The target is a peptidase S9 prolyl oligopeptidase catalytic domain-containing protein.

Target sequence: MDGYIVEQYRFPSPNPHIDVFLVTYLCQGLKIKGFLAIPKASEVYDGFLYLRGGIKNVGKVRLARITQFAAYGFVVMAPFYRGNQGGEGNEDFAGEDRYDALAAFRLLQQHPNVNEKRIHVFGFSRGGAMALHTAILEPRVCSVAVWGGVSDVALTYWEREDLRRMMKRVIGGTPAKYPERYRWRTPLYEMEKIHAPVLIIHGEKDRNVSIEHAYRLEKRLKELNKQVTTWYFPHFTHYFPPKENRETVRRLTEWMKSQPNV

Starting minibinder sequence: MNYLFVQFIPDKDKHLEVDIAKYSEEGNRLFVIYYEMNYKSNEELMRIVRKTLKKYRKKYDLELLEEHVSDYFITFVFAILN

Structure prediction before any mutation:
Amino acid sequence: MDGYIVEQYRFPSPNPHIDVFLVTYLCQGLKIKGFLAIPKASEVYDGFLYLRGGIKNVGKVRLARITQFAAYGFVVMAPFYRGNQGGEGNEDFAGEDRYDALAAFRLLQQHPNVNEKRIHVFGFSRGGAMALHTAILEPRVCSVAVWGGVSDVALTYWEREDLRRMMKRVIGGTPAKYPERYRWRTPLYEMEKIHAPVLIIHGEKDRNVSIEHAYRLEKRLKELNKQVTTWYFPHFTHYFPPKENRETVRRLTEWMKSQPNV
Amino acid sequence: MNYLFVQFIPDKDKHLEVDIAKYSEEGNRLFVIYYEMNYKSNEELMRIVRKTLKKYRKKYDLELLEEHVSDYFITFVFAILN
Repeated sequence: MDGYIVEQYRFPSPNPHIDVFLVTYLCQGLKIKGFLAIPKASEVYDGFLYLRGGIKNVGKVRLARITQFAAYGFVVMAPFYRGNQGGEGNEDFAGEDRYDALAAFRLLQQHPNVNEKRIHVFGFSRGGAMALHTAILEPRVCSVAVWGGVSDVALTYWEREDLRRMMKRVIGGTPAKYPERYRWRTPLYEMEKIHAPVLIIHGEKDRNVSIEHAYRLEKRLKELNKQVTTWYFPHFTHYFPPKENRETVRRLTEWMKSQPNV
Repeated sequence: MNYLFVQFIPDKDKHLEVDIAKYSEEGNRLFVIYYEMNYKSNEELMRIVRKTLKKYRKKYDLELLEEHVSDYFITFVFAILN
């Protein structure tokens, strides 16, 4: 049963008002681990699915980050994805591992402190593709936000020479040789299935995930008459300066809370 | 009373992420320091952990409140007494 918690124990929290748990949940028979951050006040909150970026050893989930979101009044679930930090299976670069994110959404849907009609999905970097796939697979997503997010996996291959060896190993070849494998991982080809409003946050000088990912996503969503909002920052790269990062987090959580129930 | 959060996140490839943050009693994040490095062995990892903690014990009068130590996380929460 996907999203079922098989193990949960308390974990040290950086914020005295937020409880943190290390959870193990089921996805396609695999045991996947993640952090669950819950405000201590006994209430029902919006859910927040936090989808990390990076792959392998880069972009691991940080408690300071997810508790930052929880402090705005969210129950935050942040899966590590299969093959990471004690989880079973192998990463698949937005392939089969997308179901770990969907299972984490199911986890939030069933949580007693979560309003099931108000679960938002957030993805950073590669986690952007994971967030979009979650919204494609799950029509009850309340809103989707992608920050510096990958929308086109083949574009990642061509623009990131430093990732090509890893991507060839994981995906099994190049986009030229196996275009169907890159298409399958690329959420742009299924945008008609997204019903949630989408927020695109992107620095125009991003050299890790070029602004072209945001432009392609915006264009496709507009062509399909989907709700899309864009926050483009002409002078920022992949990692926003600290003050502007904090302000963008504040604006993002405000935007999420302004969305209607599903 | 303020709090210090210190977390080390090692992995199978011996890459280490370090996350250090100070919080107020109200839960406001007063600062955060994040950095990455590589290490060569579990022995070196523990030396890095001890050295880092020693650095902050020189800066602050720390009382350990919670800890978690496993192959995947080495995490401490301290009360800052001064």

Every structure and outcome here comes from a computed prediction of the interface, not from a measurement.

The first mutant changes binder Glu67 to Lys and His68 to Tyr, both in strand 4, and ranks better than the starting design. Tyr68 keeps the histidine's contacts with target Phe11 and Pro12 and also reaches Leu22, whereas binder residue 67 only grazes Pro12 in either form. The larger ring plausibly covers this hydrophobic patch more fully, although neither mutation is tested alone. Both are carried forward in the current lead.

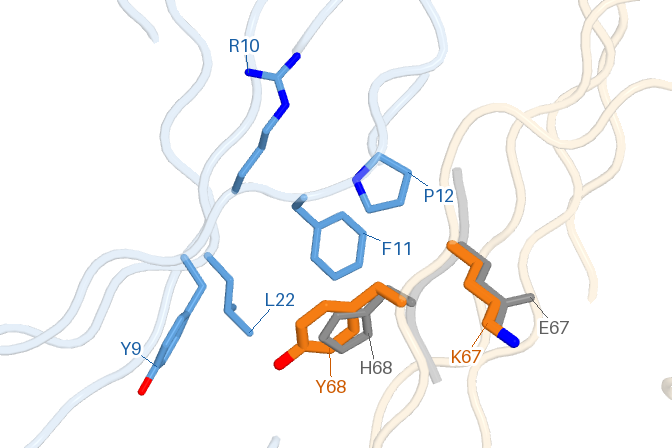
Binder His68 to Tyr and Glu67 to Lys, with old side chains in gray, new ones in orange and target residues, including Phe11, Pro12 and Leu22, in blue. These views use one predicted model apiece and draw its polar contacts as dashes; the text goes by what most predictions agree on, which may be fewer bonds.

Mutating Arg29 to Phe in a binder loop increases the predicted affinity. The arginine hardly meets target Ala64, but the phenylalanine rests against this helical residue. An alanine methyl group probably suits a nonpolar ring better than a flexible, charged side chain. Phe29 joins the current lead.

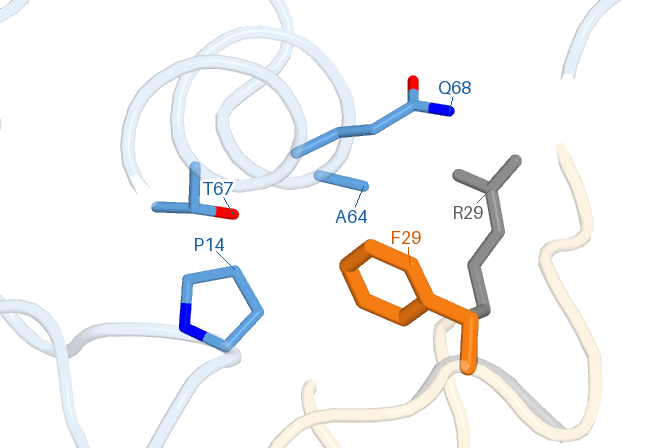
Binder Arg29 to Phe beside target Pro14, Ala64, Thr67 and Gln68.

With Asp13 to Glu in a binder loop and His15 to Phe in strand 2, the modelled interaction gets much weaker. Glu13 forms a new salt bridge with target Lys56, and Phe15 lies against target Asn57 as the histidine did. However, binder Glu17 loses its salt bridge with target Lys60, and binder Tyr23 its hydrogen bond to the backbone of target Ser13. These losses may outweigh the new charge pair, and neither mutation is kept.

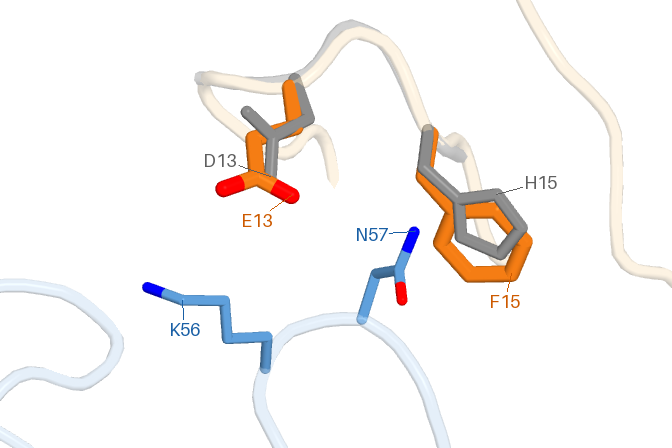
Binder His15 to Phe and Asp13 to Glu near target Lys56 and Asn57.

A mutant combining Phe5 to Arg in binder strand 1 with Glu25 to Gln in a loop ranks far worse. In the current lead, Phe5 covers target Ser13, Pro14 and Leu63, while Glu25 hydrogen-bonds to target His17 through its backbone. The mutant cannot be placed reliably on the target and is dropped. Since glutamine retains the same backbone, a charge on the largely nonpolar patch is the likelier cause, though this is not isolated.

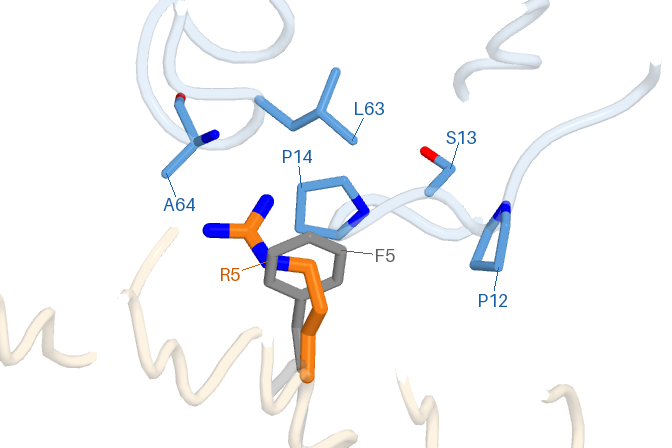
Binder Phe5 to Arg, overlaid on the earlier design's pose, with target Ser13, Pro14 and Leu63.

Changing binder Glu17 to Asp in strand 2 and Val77 to Lys in strand 5 leaves the predicted affinity about the same. The shorter acid preserves the salt bridge with target Lys60. Lys77 only skims target Pro12, against which the valine sat, and binder Glu66 loses a salt bridge with target Arg10. Gains elsewhere, such as binder Phe29 meeting target Gln68, may compensate. The current lead stands.

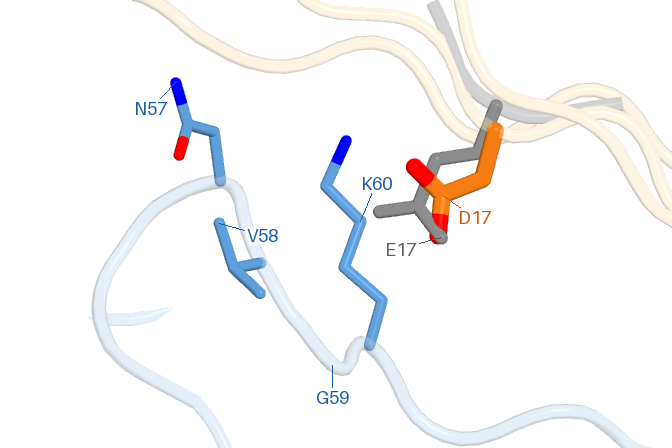
Binder Glu17 to Asp alongside target Asn57, Val58, Gly59 and Lys60.

When binder His15 goes to Ser and Asp19 to Ala, both in strand 2, the modelled interaction gets stronger. Ser15 hydrogen-bonds to target Asn57, where the histidine simply leaned on it, and binder Asp13 gains a hydrogen bond to the same residue. Ala19 gives up the aspartate's salt bridge with target Arg62, but binder Glu17 switches from target Lys60 to take it over. Small polar groups may suit Asn57 better than a ring does, although the credit cannot be divided between the mutations. Both enter the current lead.

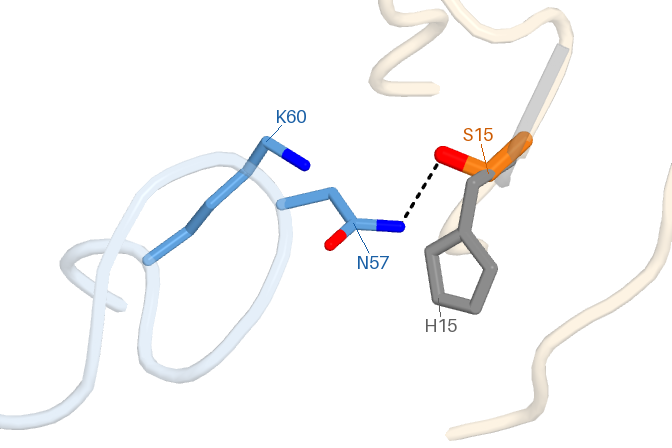
Binder His15 to Ser with target Asn57 and Lys60.

The mutation of Val77 to Ile in binder strand 5 makes no appreciable difference to the ranking. Isoleucine keeps the contact with target Pro12 and extends to Ser13, while binder Phe5 loses its own contact with Ser13. The extra carbon seems to redistribute packing without improving it, and Val77 stays.

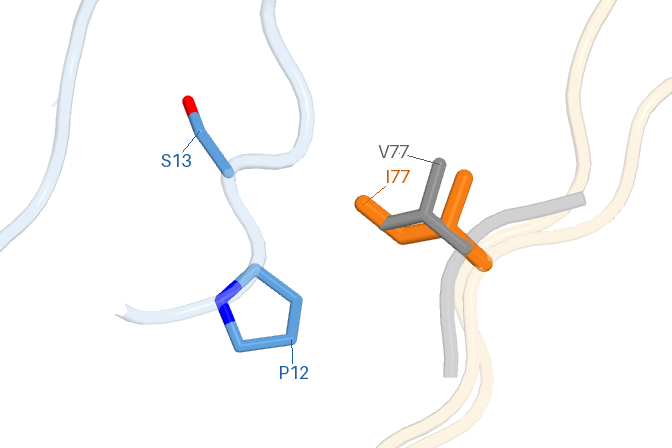
Binder Val77 to Ile next to target Pro12 and Ser13.

Pairing Glu26 to Pro in a binder loop with Phe73 to Thr in strand 5 sharply decreases the predicted affinity. Glu26 only brushes target His17, whereas Phe73 nestles among target Phe11, Leu22, Phe35, Phe80 and Gln85. No dependable bound arrangement emerges for the mutant, which is discarded. Threonine is probably too small and polar for this mostly hydrophobic pocket, though proline could also distort the loop.

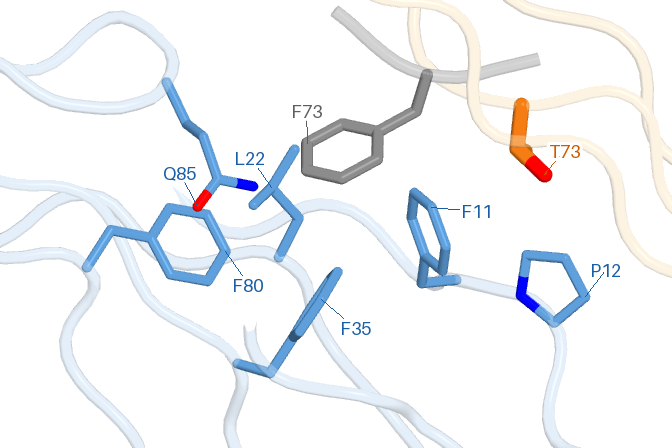
Binder Phe73 to Thr among target Phe11, Leu22, Phe35, Phe80 and Gln85.

The mutant carrying binder Tyr72 to Lys and Phe73 to Trp ranks far below the current lead. Tyr72, in the loop before strand 5, ordinarily lies against target Gln85 and Gly86, but the mutant's placement is too uncertain to assign contacts. Tryptophan may be too bulky for the phenylalanine's pocket, and losing the tyrosine ring may contribute. Neither mutation is retained.

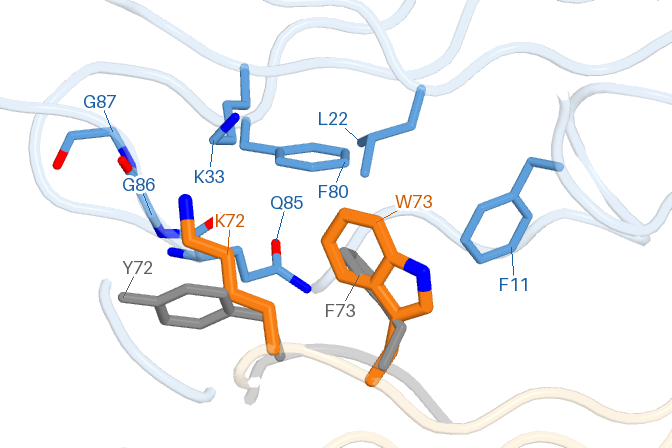
Binder Phe73 to Trp and Tyr72 to Lys, overlaid on the earlier design's pose, with target Phe11, Phe80, Gln85 and Gly86.

After the binder loop mutations Asp13 to Thr and Tyr72 to Leu, the modelled interaction is about as strong as before. Thr13 lacks the aspartate's hydrogen bond to target Asn57, while Leu72 maintains contact with target Gln85 and Gly86 and adds Lys33. Neither that hydrogen bond nor the aromatic ring appears essential, though a loss and a gain could be cancelling. The current lead is unchanged.

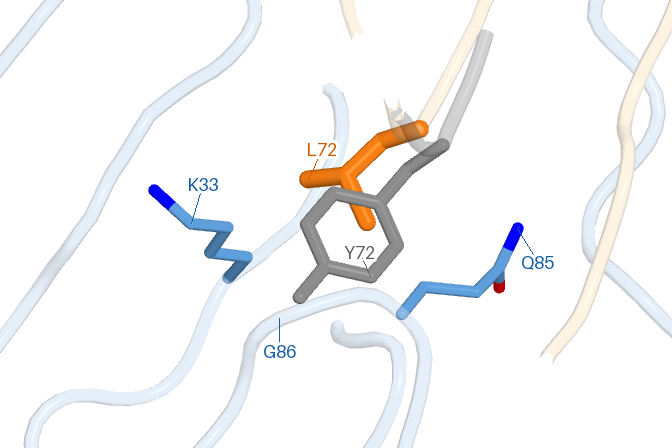
Binder Tyr72 to Leu near target Lys33, Gln85 and Gly86.

On mutation of Glu17 to Gly in binder strand 2, the predicted affinity decreases steeply. Glycine cannot supply the salt bridge with target Arg62, and the prediction settles on no trustworthy pose. With binder Asp19 already replaced, Arg62 may be left without an acidic partner, and glycine's flexibility could also loosen the strand. Glu17 is kept.

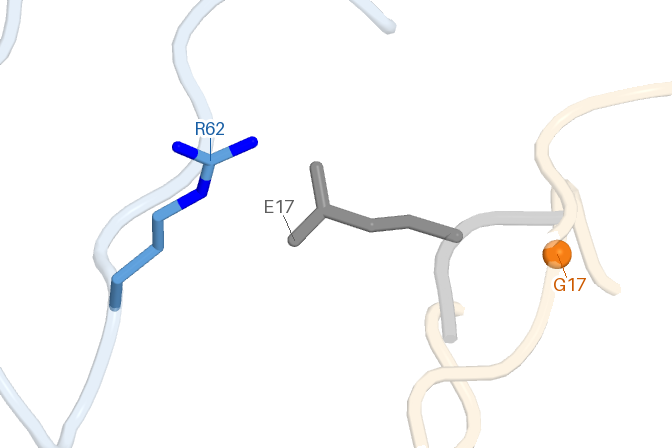
Binder Glu17 to Gly, overlaid on the earlier design's pose, with target Arg62.

Combining binder Glu17 to Gly with Phe29 to Gln gives a mutant that ranks much worse than the current lead. The salt bridge with target Arg62 disappears, and Gln29 scarcely reaches target Ala64, where the ring covered both Ala64 and Pro14. Binder Asp13 and Ser15 also lose their hydrogen bonds to target Asn57. Because Gly17 is damaging alone, the cost of Gln29 cannot be judged. Both mutations are set aside.

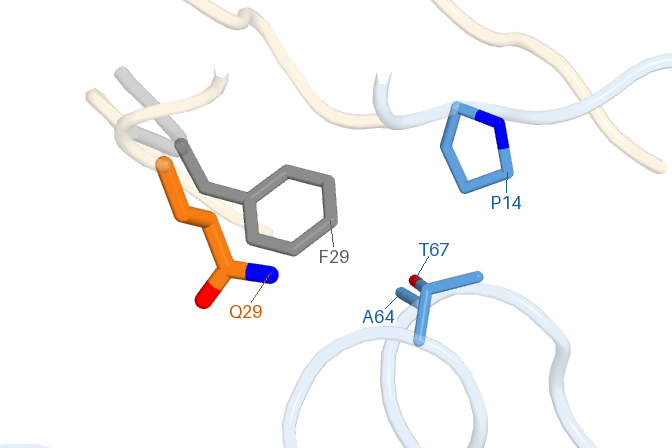
Binder Phe29 to Gln beside target Pro14, Ala64 and Thr67.

Mutating Lys12 to Arg in a binder loop and Glu17 to Gln in strand 2 greatly weakens the modelled interaction. Binder residue 12 stays at the fringe of the interface. Gln17 makes no salt bridge with target Arg62, instead resting on Lys60 and hydrogen-bonding to the backbone of Val61. The binder shifts, and its Tyr3 and Phe5 leave target Pro16 and Leu63, respectively. As glutamine resembles glutamate in size, the missing charge is a plausible cause, although Arg12 cannot be excluded. The mutant is not adopted.

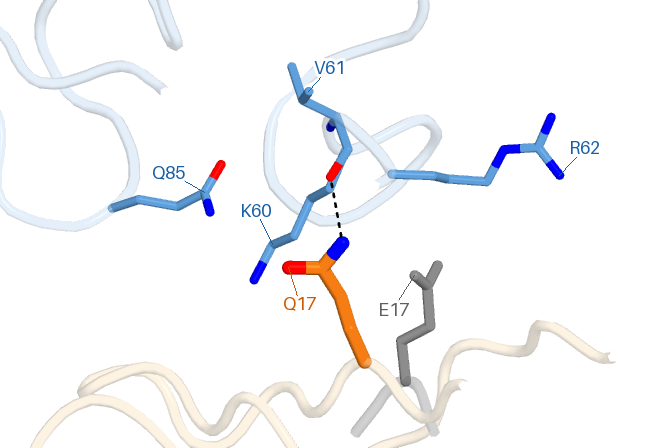
Binder Glu17 to Gln with target Lys60, Val61, Arg62 and Gln85.

The single binder mutation Phe73 to Leu ranks far worse. Leucine still meets target Phe11, Leu22 and Phe35, but no longer reaches Phe80 or Gln85. This suggests that hydrophobicity alone is insufficient and that the pocket needs the length and flat face of the ring. The current lead retains Phe73.

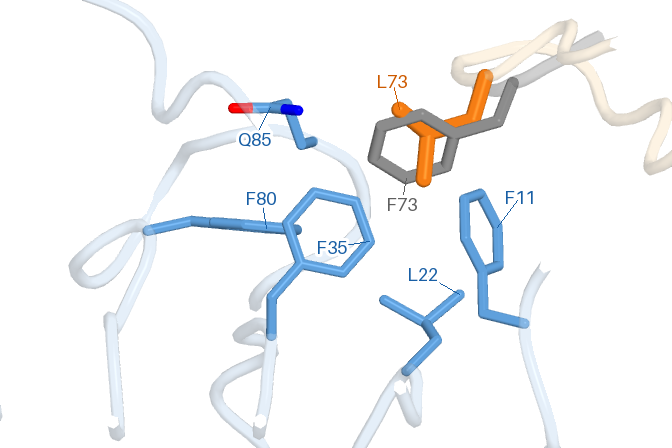
Binder Phe73 to Leu among target Phe11, Leu22, Phe35, Phe80 and Gln85.

With binder Glu25 to Asp and Phe73 to Tyr, the predicted affinity decreases greatly. Asp25 preserves the backbone hydrogen bond to target His17. Tyr73 gains a hydrogen bond to target Gln85 but loses contact with Leu22, and binder Tyr3 comes away from target Pro16. Accommodating the hydroxyl may displace the ring, though the tyrosine is not tested separately. Neither mutation is carried forward.

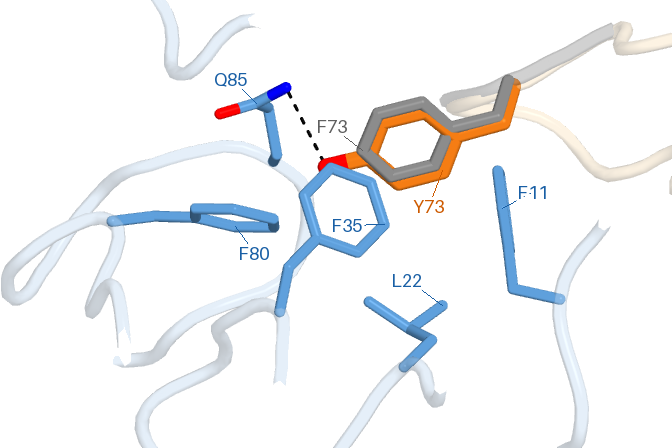
Binder Phe73 to Tyr with target Phe11, Leu22, Phe35, Phe80 and Gln85.

The best design overall carries His15 to Ser, Asp19 to Ala, Arg29 to Phe, Glu67 to Lys and His68 to Tyr. It ranks far better than the starting design, and its interface is predicted with confidence.

Final sequence: MNYLFVQFIPDKDKSLEVAIAKYSEEGNFLFVIYYEMNYKSNEELMRIVRKTLKKYRKKYDLELLEKYVSDYFITFVFAILN

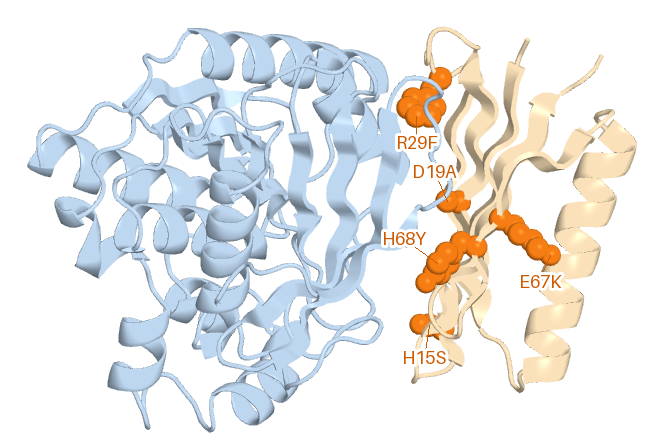
The whole final complex, with the target in pale blue, the binder in pale orange and side chains that differ from the start as orange spheres.

Against this target, the predictions favor aromatic side chains fitted closely to its nonpolar surfaces. Binder position 73 prefers phenylalanine in the pocket lined by target Phe11, Leu22, Phe35 and Phe80. Binder Phe29 is favored over arginine beside target Ala64. Binder Tyr68, against target Phe11, Pro12 and Leu22, and binder Phe5, against target Pro14 and Leu63, fit the same pattern, though their evidence comes from paired mutations.

On the polar side, the predictions favor an acid at binder position 17 to pair with target Arg62, and a small hydrogen-bonding residue at binder position 15 facing target Asn57, at least together with binder Ala19. Binder positions 13, 72 and 77 tolerate some variation without evident gain. The clearest things to avoid in the binder are glycine at position 17 and a smaller side chain at 73. Paired mutants also argue against a neutral amide at 17, a larger or hydroxylated ring at 73 and a positive charge at 5.